# Substitutions in a helical minibinder against an ArsR family regulator

The starting design was a 63-residue minibinder with two helices, modelled against a DNA-binding transcriptional regulator of the ArsR family.

Target sequence: MARAATTTDAFNAIAEPRRREILDLLSGGERAVNDLVSALGLAQPQVSKHLRVLREVGLVDVRDEGRQRLYRMNGGPLKPIHDWVRRYEQLWEERFELLDEVLAEMKEEEDEHDGEPHGGADAAQ

Starting design: SKKEIKLLEAFLEEIEREFEYASEEFKNTDDAREKVINEIMMYILIKFIKRMKKKIKKLKKQQ

Computed backbone of the complex, before any changes:
Amino acid sequence: MARAATTTDAFNAIAEPRRREILDLLSGGERAVNDLVSALGLAQPQVSKHLRVLREVGLVDVRDEGRQRLYRMNGGPLKPIHDWVRRYEQLWEERFELLDEVLAEMKEEEDEHDGEPHGGADAAQ
Amino acid sequence: SKKEIKLLEAFLEEIEREFEYASEEFKNTDDAREKVINEIMMYILIKFIKRMKKKIKKLKKQQ
Repeated sequence: MARAATTTDAFNAIAEPRRREILDLLSGGERAVNDLVSALGLAQPQVSKHLRVLREVGLVDVRDEGRQRLYRMNGGPLKPIHDWVRRYEQLWEERFELLDEVLAEMKEEEDEHDGEPHGGADAAQ
Repeated sequence: SKKEIKLLEAFLEEIEREFEYASEEFKNTDDAREKVINEIMMYILIKFIKRMKKKIKKLKKQQ
């Protein structure tokens, strides 16, 4: 099912390196916007724009604590990315498993060839 | 055996080609989503490249 090109999802939200840096900082705990500004070396309006994008997809939440607003990471919207990464990795794991099967077959052929002829001249290599 | 090592080296070359494809797509795409996807693929493929290199090294020591 096709999505609109301008629809923001977790993939689009994390494509910007600065937004990934924000998420990394928030993975260590909640932070006020001024802490993020200091850590990133960006102007506060830029950080606020990034946070708005992350909030729109649900990757960050905000709560009030006294005079401060504290942002925190919410990992739920990363699930589609996690699922895709896991499937891609699993495909490669399966290829390694098949390779191991081929290596095991080659070892058996070597053992048979050392002991006895394999049934004549037309045996595969 | 020498046959086993050649098979593993051919498979390593295949993984390295996939990495090069992902690297080229990462460099050349203007699509933010495609940049993320290819960056993730490169990260994963590096892991399998290292694993295959260790496997080849171990097999060569046994030869």

The binder's first helix laid L7, L8, F11 and I15 along a hydrophobic target stretch that included W92, F96, L99 and L103. Its second helix ran from the target's F11 and A15, past W84 and Y88, to F96. Binder R33, K47, R51 and K55 formed salt bridges with target D9, E89, E93 and D100, respectively. All structures and shifts in binding described here came from computation, not from experiment.

## E4→Y/E14→Y/L45→F

The candidate carrying E4→Y/E14→Y/L45→F was predicted to bind far more weakly than the starting design. Y4 kept contact with target L103 but not M106. Y14 traded a salt bridge with target R95 for contact with W92, which F45 also touched, as the leucine had. Binder E18 lost W92, so crowding around that tryptophan was one possible cause.

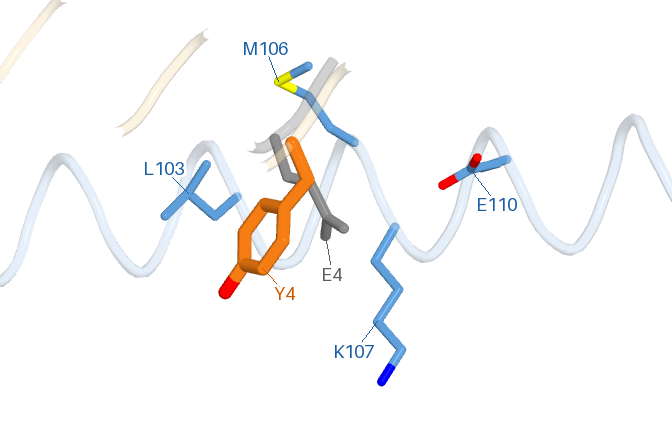
E4→Y beside target L103, M106, K107 and E110, with the old side chain gray, the new one orange and target residues blue. Only one of the repeated predictions is pictured each time, with dashes for its possible hydrogen bonds; the discussion ignores those that don't recur across predictions.

## E4→M/M52→A

E4→M/M52→A was predicted to be harmless. Methionine removed a negative charge near target E110 and lay against L103, M106 and K107. In the second helix, the short A52 still reached target F96 but lost L99. A gain and a loss may have cancelled, and the starting design remained the working design.

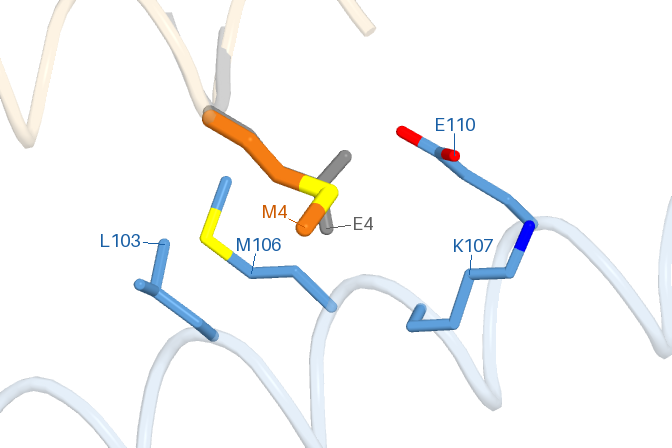
E4→M with target L103, M106, K107 and E110, the old binder laid onto the new pose.

## K3→L/E14→D

Predicted binding stayed about level with K3→L/E14→D. Leucine settled against target M106, which the lysine had only grazed. The shorter D14 lost the salt bridge to target R95 and found no lasting partner. Neither change was kept.

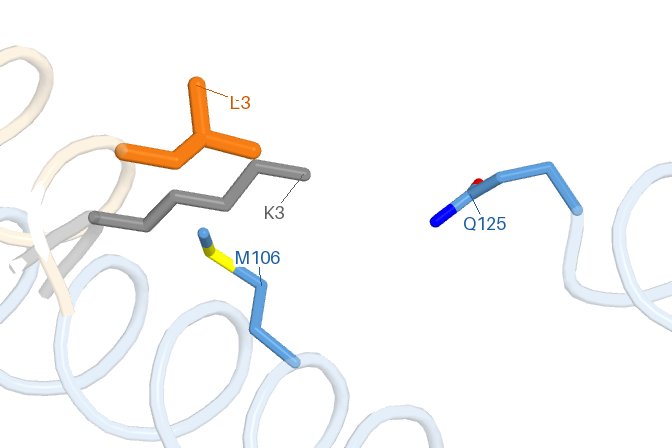
K3→L near target M106 and Q125.

## K3→R/M52→A

K3→R/M52→A also made little difference to predicted binding and was set aside. R3 rested on target M106 and paired with E109, while A52 again gave up target L99. Binder R51 added a salt bridge to target D100, but the extra charge pairs brought no net benefit.

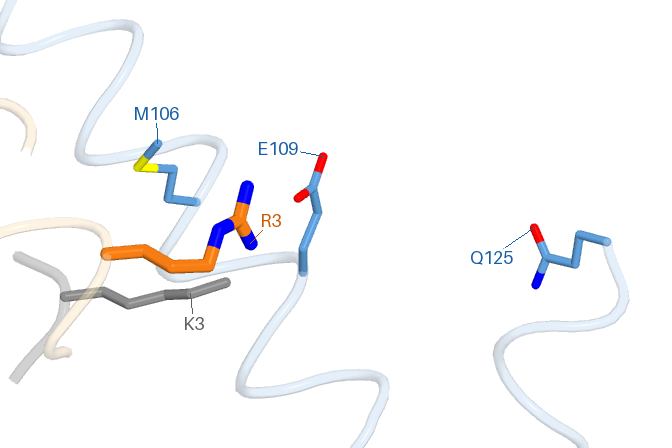
K3→R with target M106, E109 and Q125.

## A32→G/R33→F/I40→N

The combination A32→G/R33→F/I40→N was predicted to be harmless, though it was not adopted. Without the arginine's salt bridge to target D9, F33 lay against T7, T8 and I81, and G32 only brushed the target. N40 kept target V85 but lost W84. Binder V36 moved from target I14 and A15 to I81, suggesting that this end could sit in more than one way.

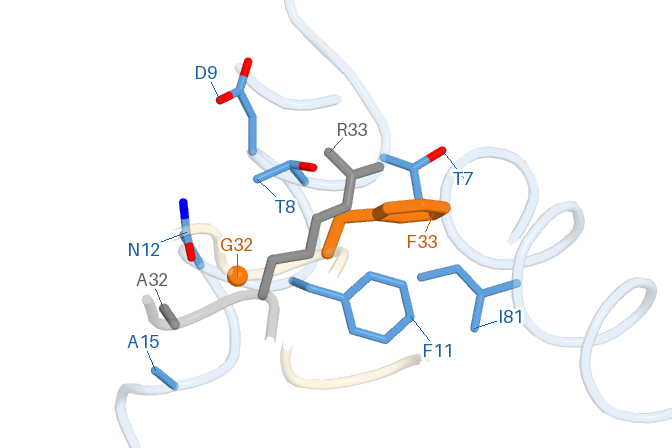
R33→F and A32→G among target T7, T8, D9, F11, N12, A15 and I81.

## I15→R/E39→D

With I15→R/E39→D, the binder was predicted to bind much more weakly. It could not be placed reliably, so its contacts were unknown. I15 had sat against target W92 and F96, where a charge would plausibly be costly to bury. Shortening E39 may also have broken its salt bridge with target R20.

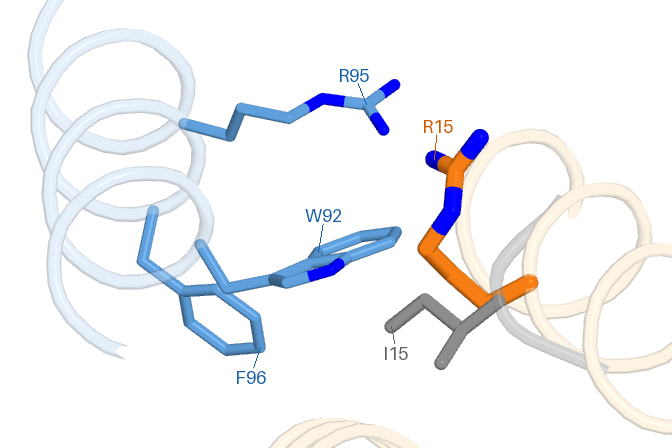
I15→R near target W92, R95 and F96, the variant laid onto the earlier design's pose.

## E4→Y/F11→I/A32→V

E4→Y/F11→I/A32→V was predicted to be harmful. Y4 hydrogen-bonded to target E110 and the backbone of M106 and K107, and V32 leaned on target A15. The binder's F11 had spanned target W92, R95, F96 and L99, whereas isoleucine scarcely reached L99. Binder V36 also lost target I14 and A15, so the setback could not be traced to one change.

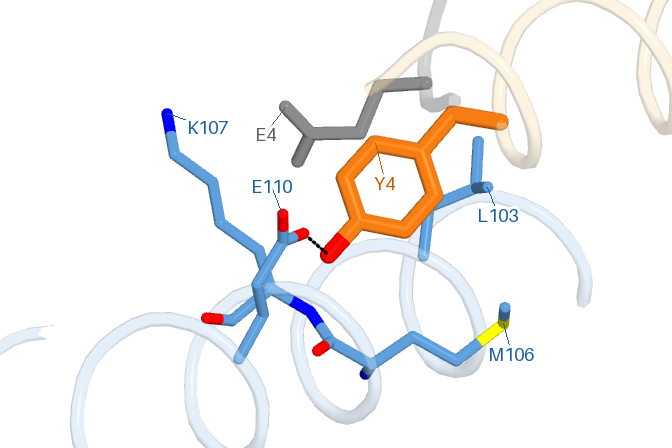
E4→Y alongside target L103, M106, K107 and E110.

## L7→K/I44→W/R51→F

Far weaker binding was predicted for L7→K/I44→W/R51→F, and no dependable pose emerged. Lysine put a charge where leucine had met target L99 and V102. Tryptophan may have been too large for the space against target Y88 and E89, and phenylalanine could not replace the salt bridge to E93. Any of these might have contributed.

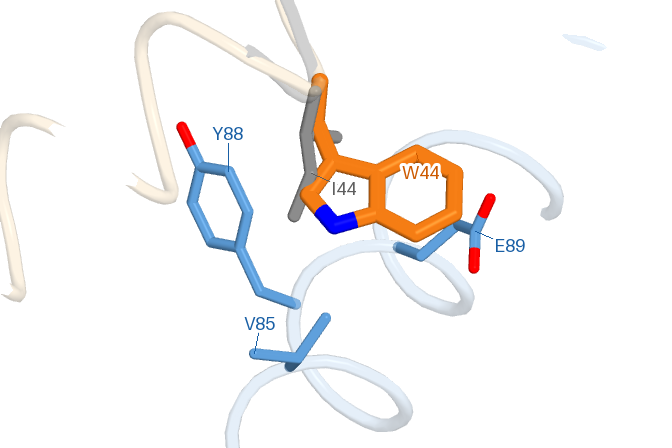
I44→W near target V85, Y88 and E89, the variant laid onto the earlier design's pose.

## E14→R/I15→V

The E14→R/I15→V candidate was predicted to bind about as tightly as the working design, which stayed in place. R14 made no consistent contact in exchange for the salt bridge to target R95. V15 kept target W92 but lost F96, so a smaller hydrophobic side chain appeared acceptable there.

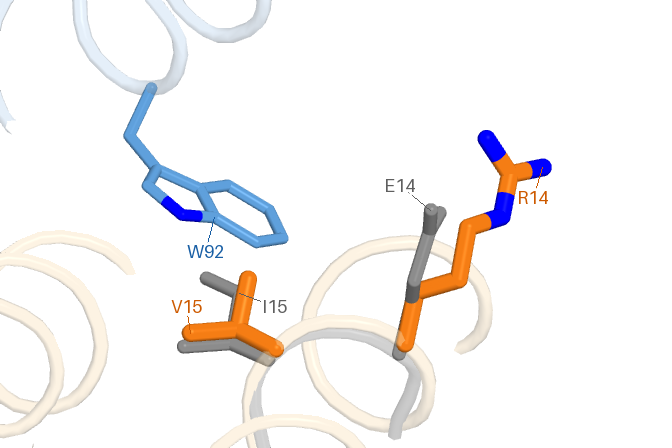
I15→V and E14→R with target W92, the old binder laid onto the new pose.

## F11→R/K47→R

F11→R/K47→R left predicted binding essentially unchanged and was not kept. R47 preserved the salt bridge to target E89. R11 gave up the phenylalanine's broad contact and only skimmed target L99. The contacts did not explain this tolerance, which argued against blaming the lost ring alone for the earlier F11→I candidate's result.

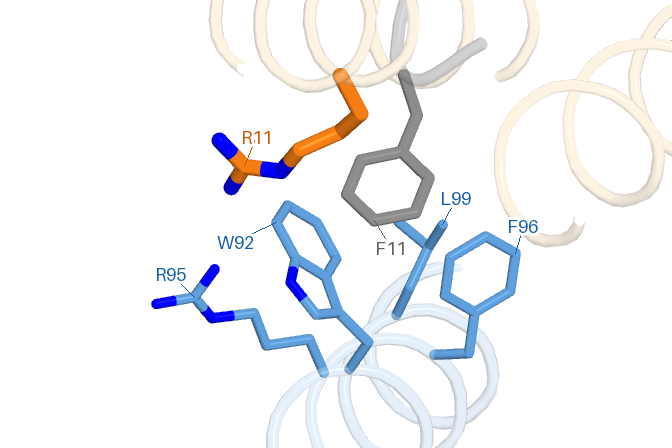
F11→R beside target W92, R95, F96 and L99.

## E14→R/M52→A

E14→R/M52→A was predicted to be harmless. R14 now sat close to the like charge of target R95, and A52 retained F96 without L99. Neither the original salt bridge nor the methionine's reach seemed essential. The working design was still the starting sequence.

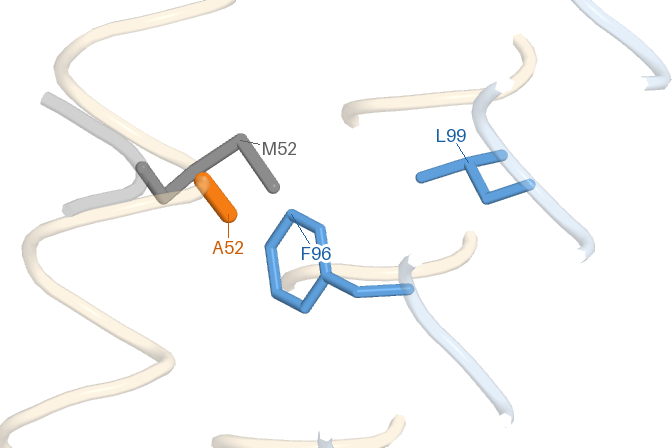
M52→A with target F96 and L99.

## L7→V/A32→G

The L7→V/A32→G candidate was predicted to bind more tightly and became the working design. V7 touched target M106 in place of L99 and V102. G32 made only glancing contact, but its neighbor R33 gained a backbone hydrogen bond to target N12. Removing the methyl group may have let the backbone approach, although the earlier G32 candidate had shown no overall gain.

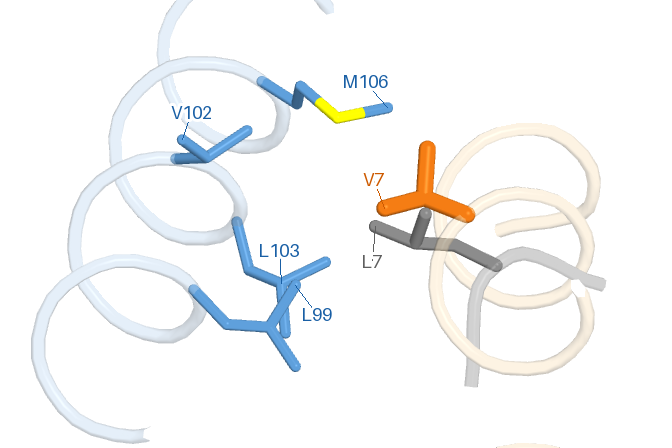
L7→V with target L99, V102, L103 and M106.

## F48→Y/R51→V

Against the new working design, F48→Y/R51→V was predicted to be harmless and was not carried forward. Y48 stayed on target W92 and F96 but left E89 and E93. V51 lost the arginine's salt bridge to target E93 and its contact with F96, suggesting that these were dispensable here.

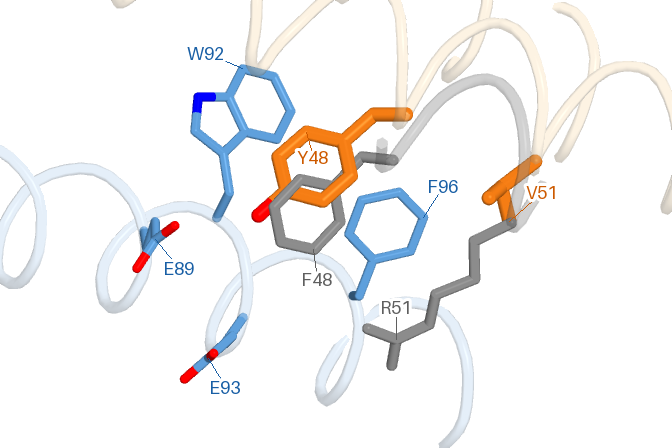
F48→Y and R51→V with target E89, W92, E93 and F96.

## S1→K/E14→Y

No clear shift in binding was predicted for S1→K/E14→Y, so the working design stood. K1 hardly reached target E110, to which serine had hydrogen-bonded. Y14 lay against target W92 and replaced the R95 salt bridge with a hydrogen bond. The effects may have offset each other.

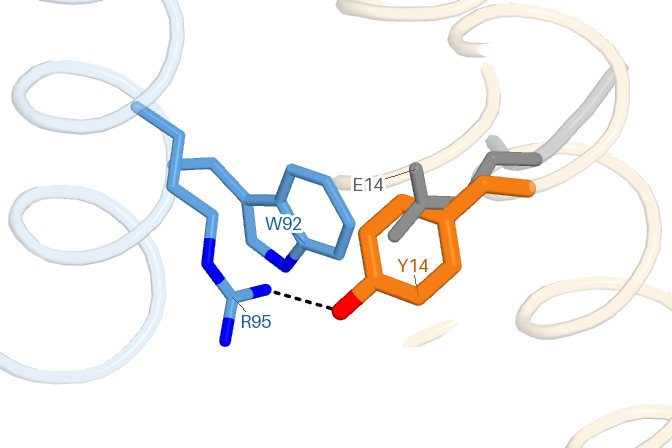
E14→Y with target W92 and R95.

## R33→V/R51→Y

R33→V/R51→Y was predicted to weaken binding. V33 touched target F11 and N12 but lost the D9 salt bridge and the backbone hydrogen bond to N12. Y51 kept target F96 without pairing with E93. Each salt bridge had been lost before without net harm, so their joint loss, or that of the backbone bond, may have mattered.

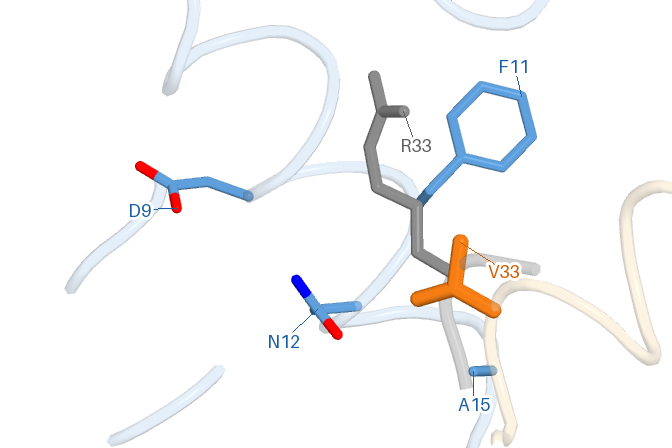
R33→V near target D9, F11, N12 and A15.

## E14→Y/R33→H

Tighter binding was predicted for E14→Y/R33→H, and both changes entered the working design. Y14 again exchanged the salt bridge with target R95 for contact with W92. H33 hydrogen-bonded to target D9 while keeping the F11 contact and the backbone bond to N12. Binder G32 gained its own backbone bond to target N12, so the compact, polar ring may have allowed a closer fit.

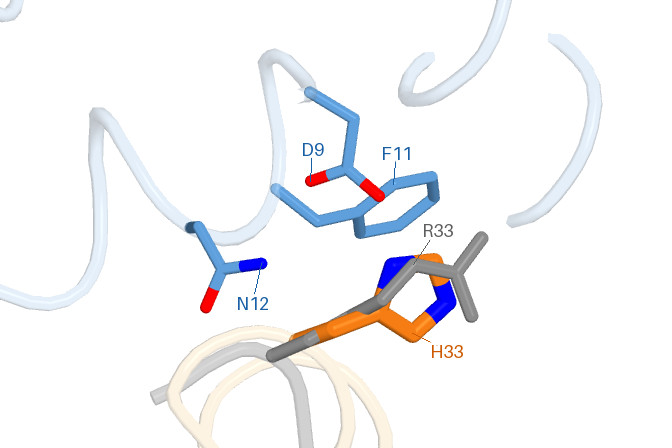
R33→H with target D9, F11 and N12.

## E4→M/I37→Q/F48→N

E4→M/I37→Q/F48→N was predicted to be helpful and was carried forward. M4 added target M106 to the existing L103 contact, a plausible fit for a flexible nonpolar side chain. Q37 lay against target F11 and W84, as isoleucine had. N48 kept only target F96, giving up E89, W92 and E93, while binder Y14 gained contact with target R95. The contacts did not fully account for the gain.

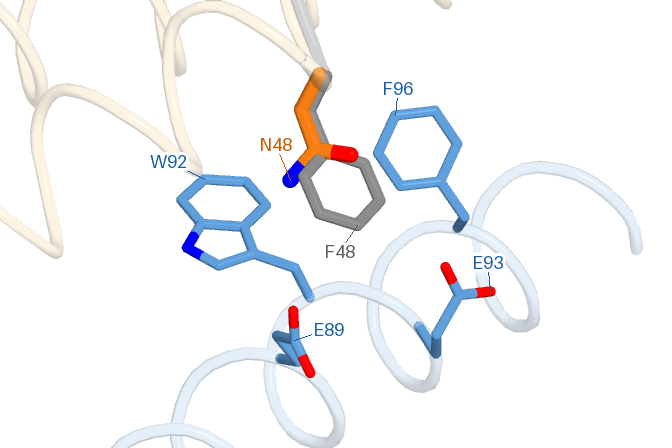
F48→N with target E89, W92, E93 and F96.

## The resulting design

The best design overall carried E4→M/L7→V/E14→Y/A32→G/R33→H/I37→Q/F48→N. It was predicted to bind far more tightly than the starting design, and its interface was modelled with confidence.

Final design: SKKMIKVLEAFLEYIEREFEYASEEFKNTDDGHEKVQNEIMMYILIKNIKRMKKKIKKLKKQQ

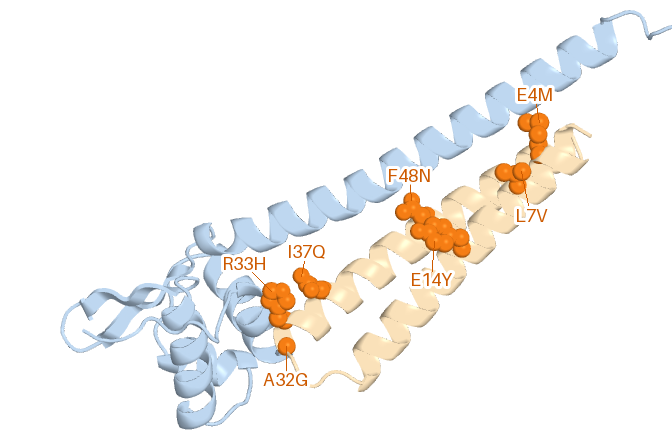
The whole final complex, with the target pale blue, the binder pale orange and side chains that differ from the start as orange spheres.

## What this target wants from a binder

The predictions favored mostly nonpolar coverage of the target's W84 to M106 stretch. Binder M4, V7 and L8 covered its L99 to M106 end, while binder F11, Y14, I15 and L45 surrounded target W92. Binder I40, M41 and I44 covered target W84, V85 and Y88. Binder K47, R51 and K55 complemented the acidic target residues alongside.

Near target D9 and N12, the predictions favored glycine at binder position 32 and histidine at 33, with backbone hydrogen bonds to N12. Polar amides were acceptable at binder positions 37 and 48, and positions 11 and 52 were more tolerant than their contacts suggested.

Changes to avoid, on these predictions, included a charge at binder position 7 or 15, larger aromatics at 44 or 45, tyrosine at 4, and removing the salt bridges at 33 and 51 together. Every candidate combined changes, so these preferences for individual positions remained inferences.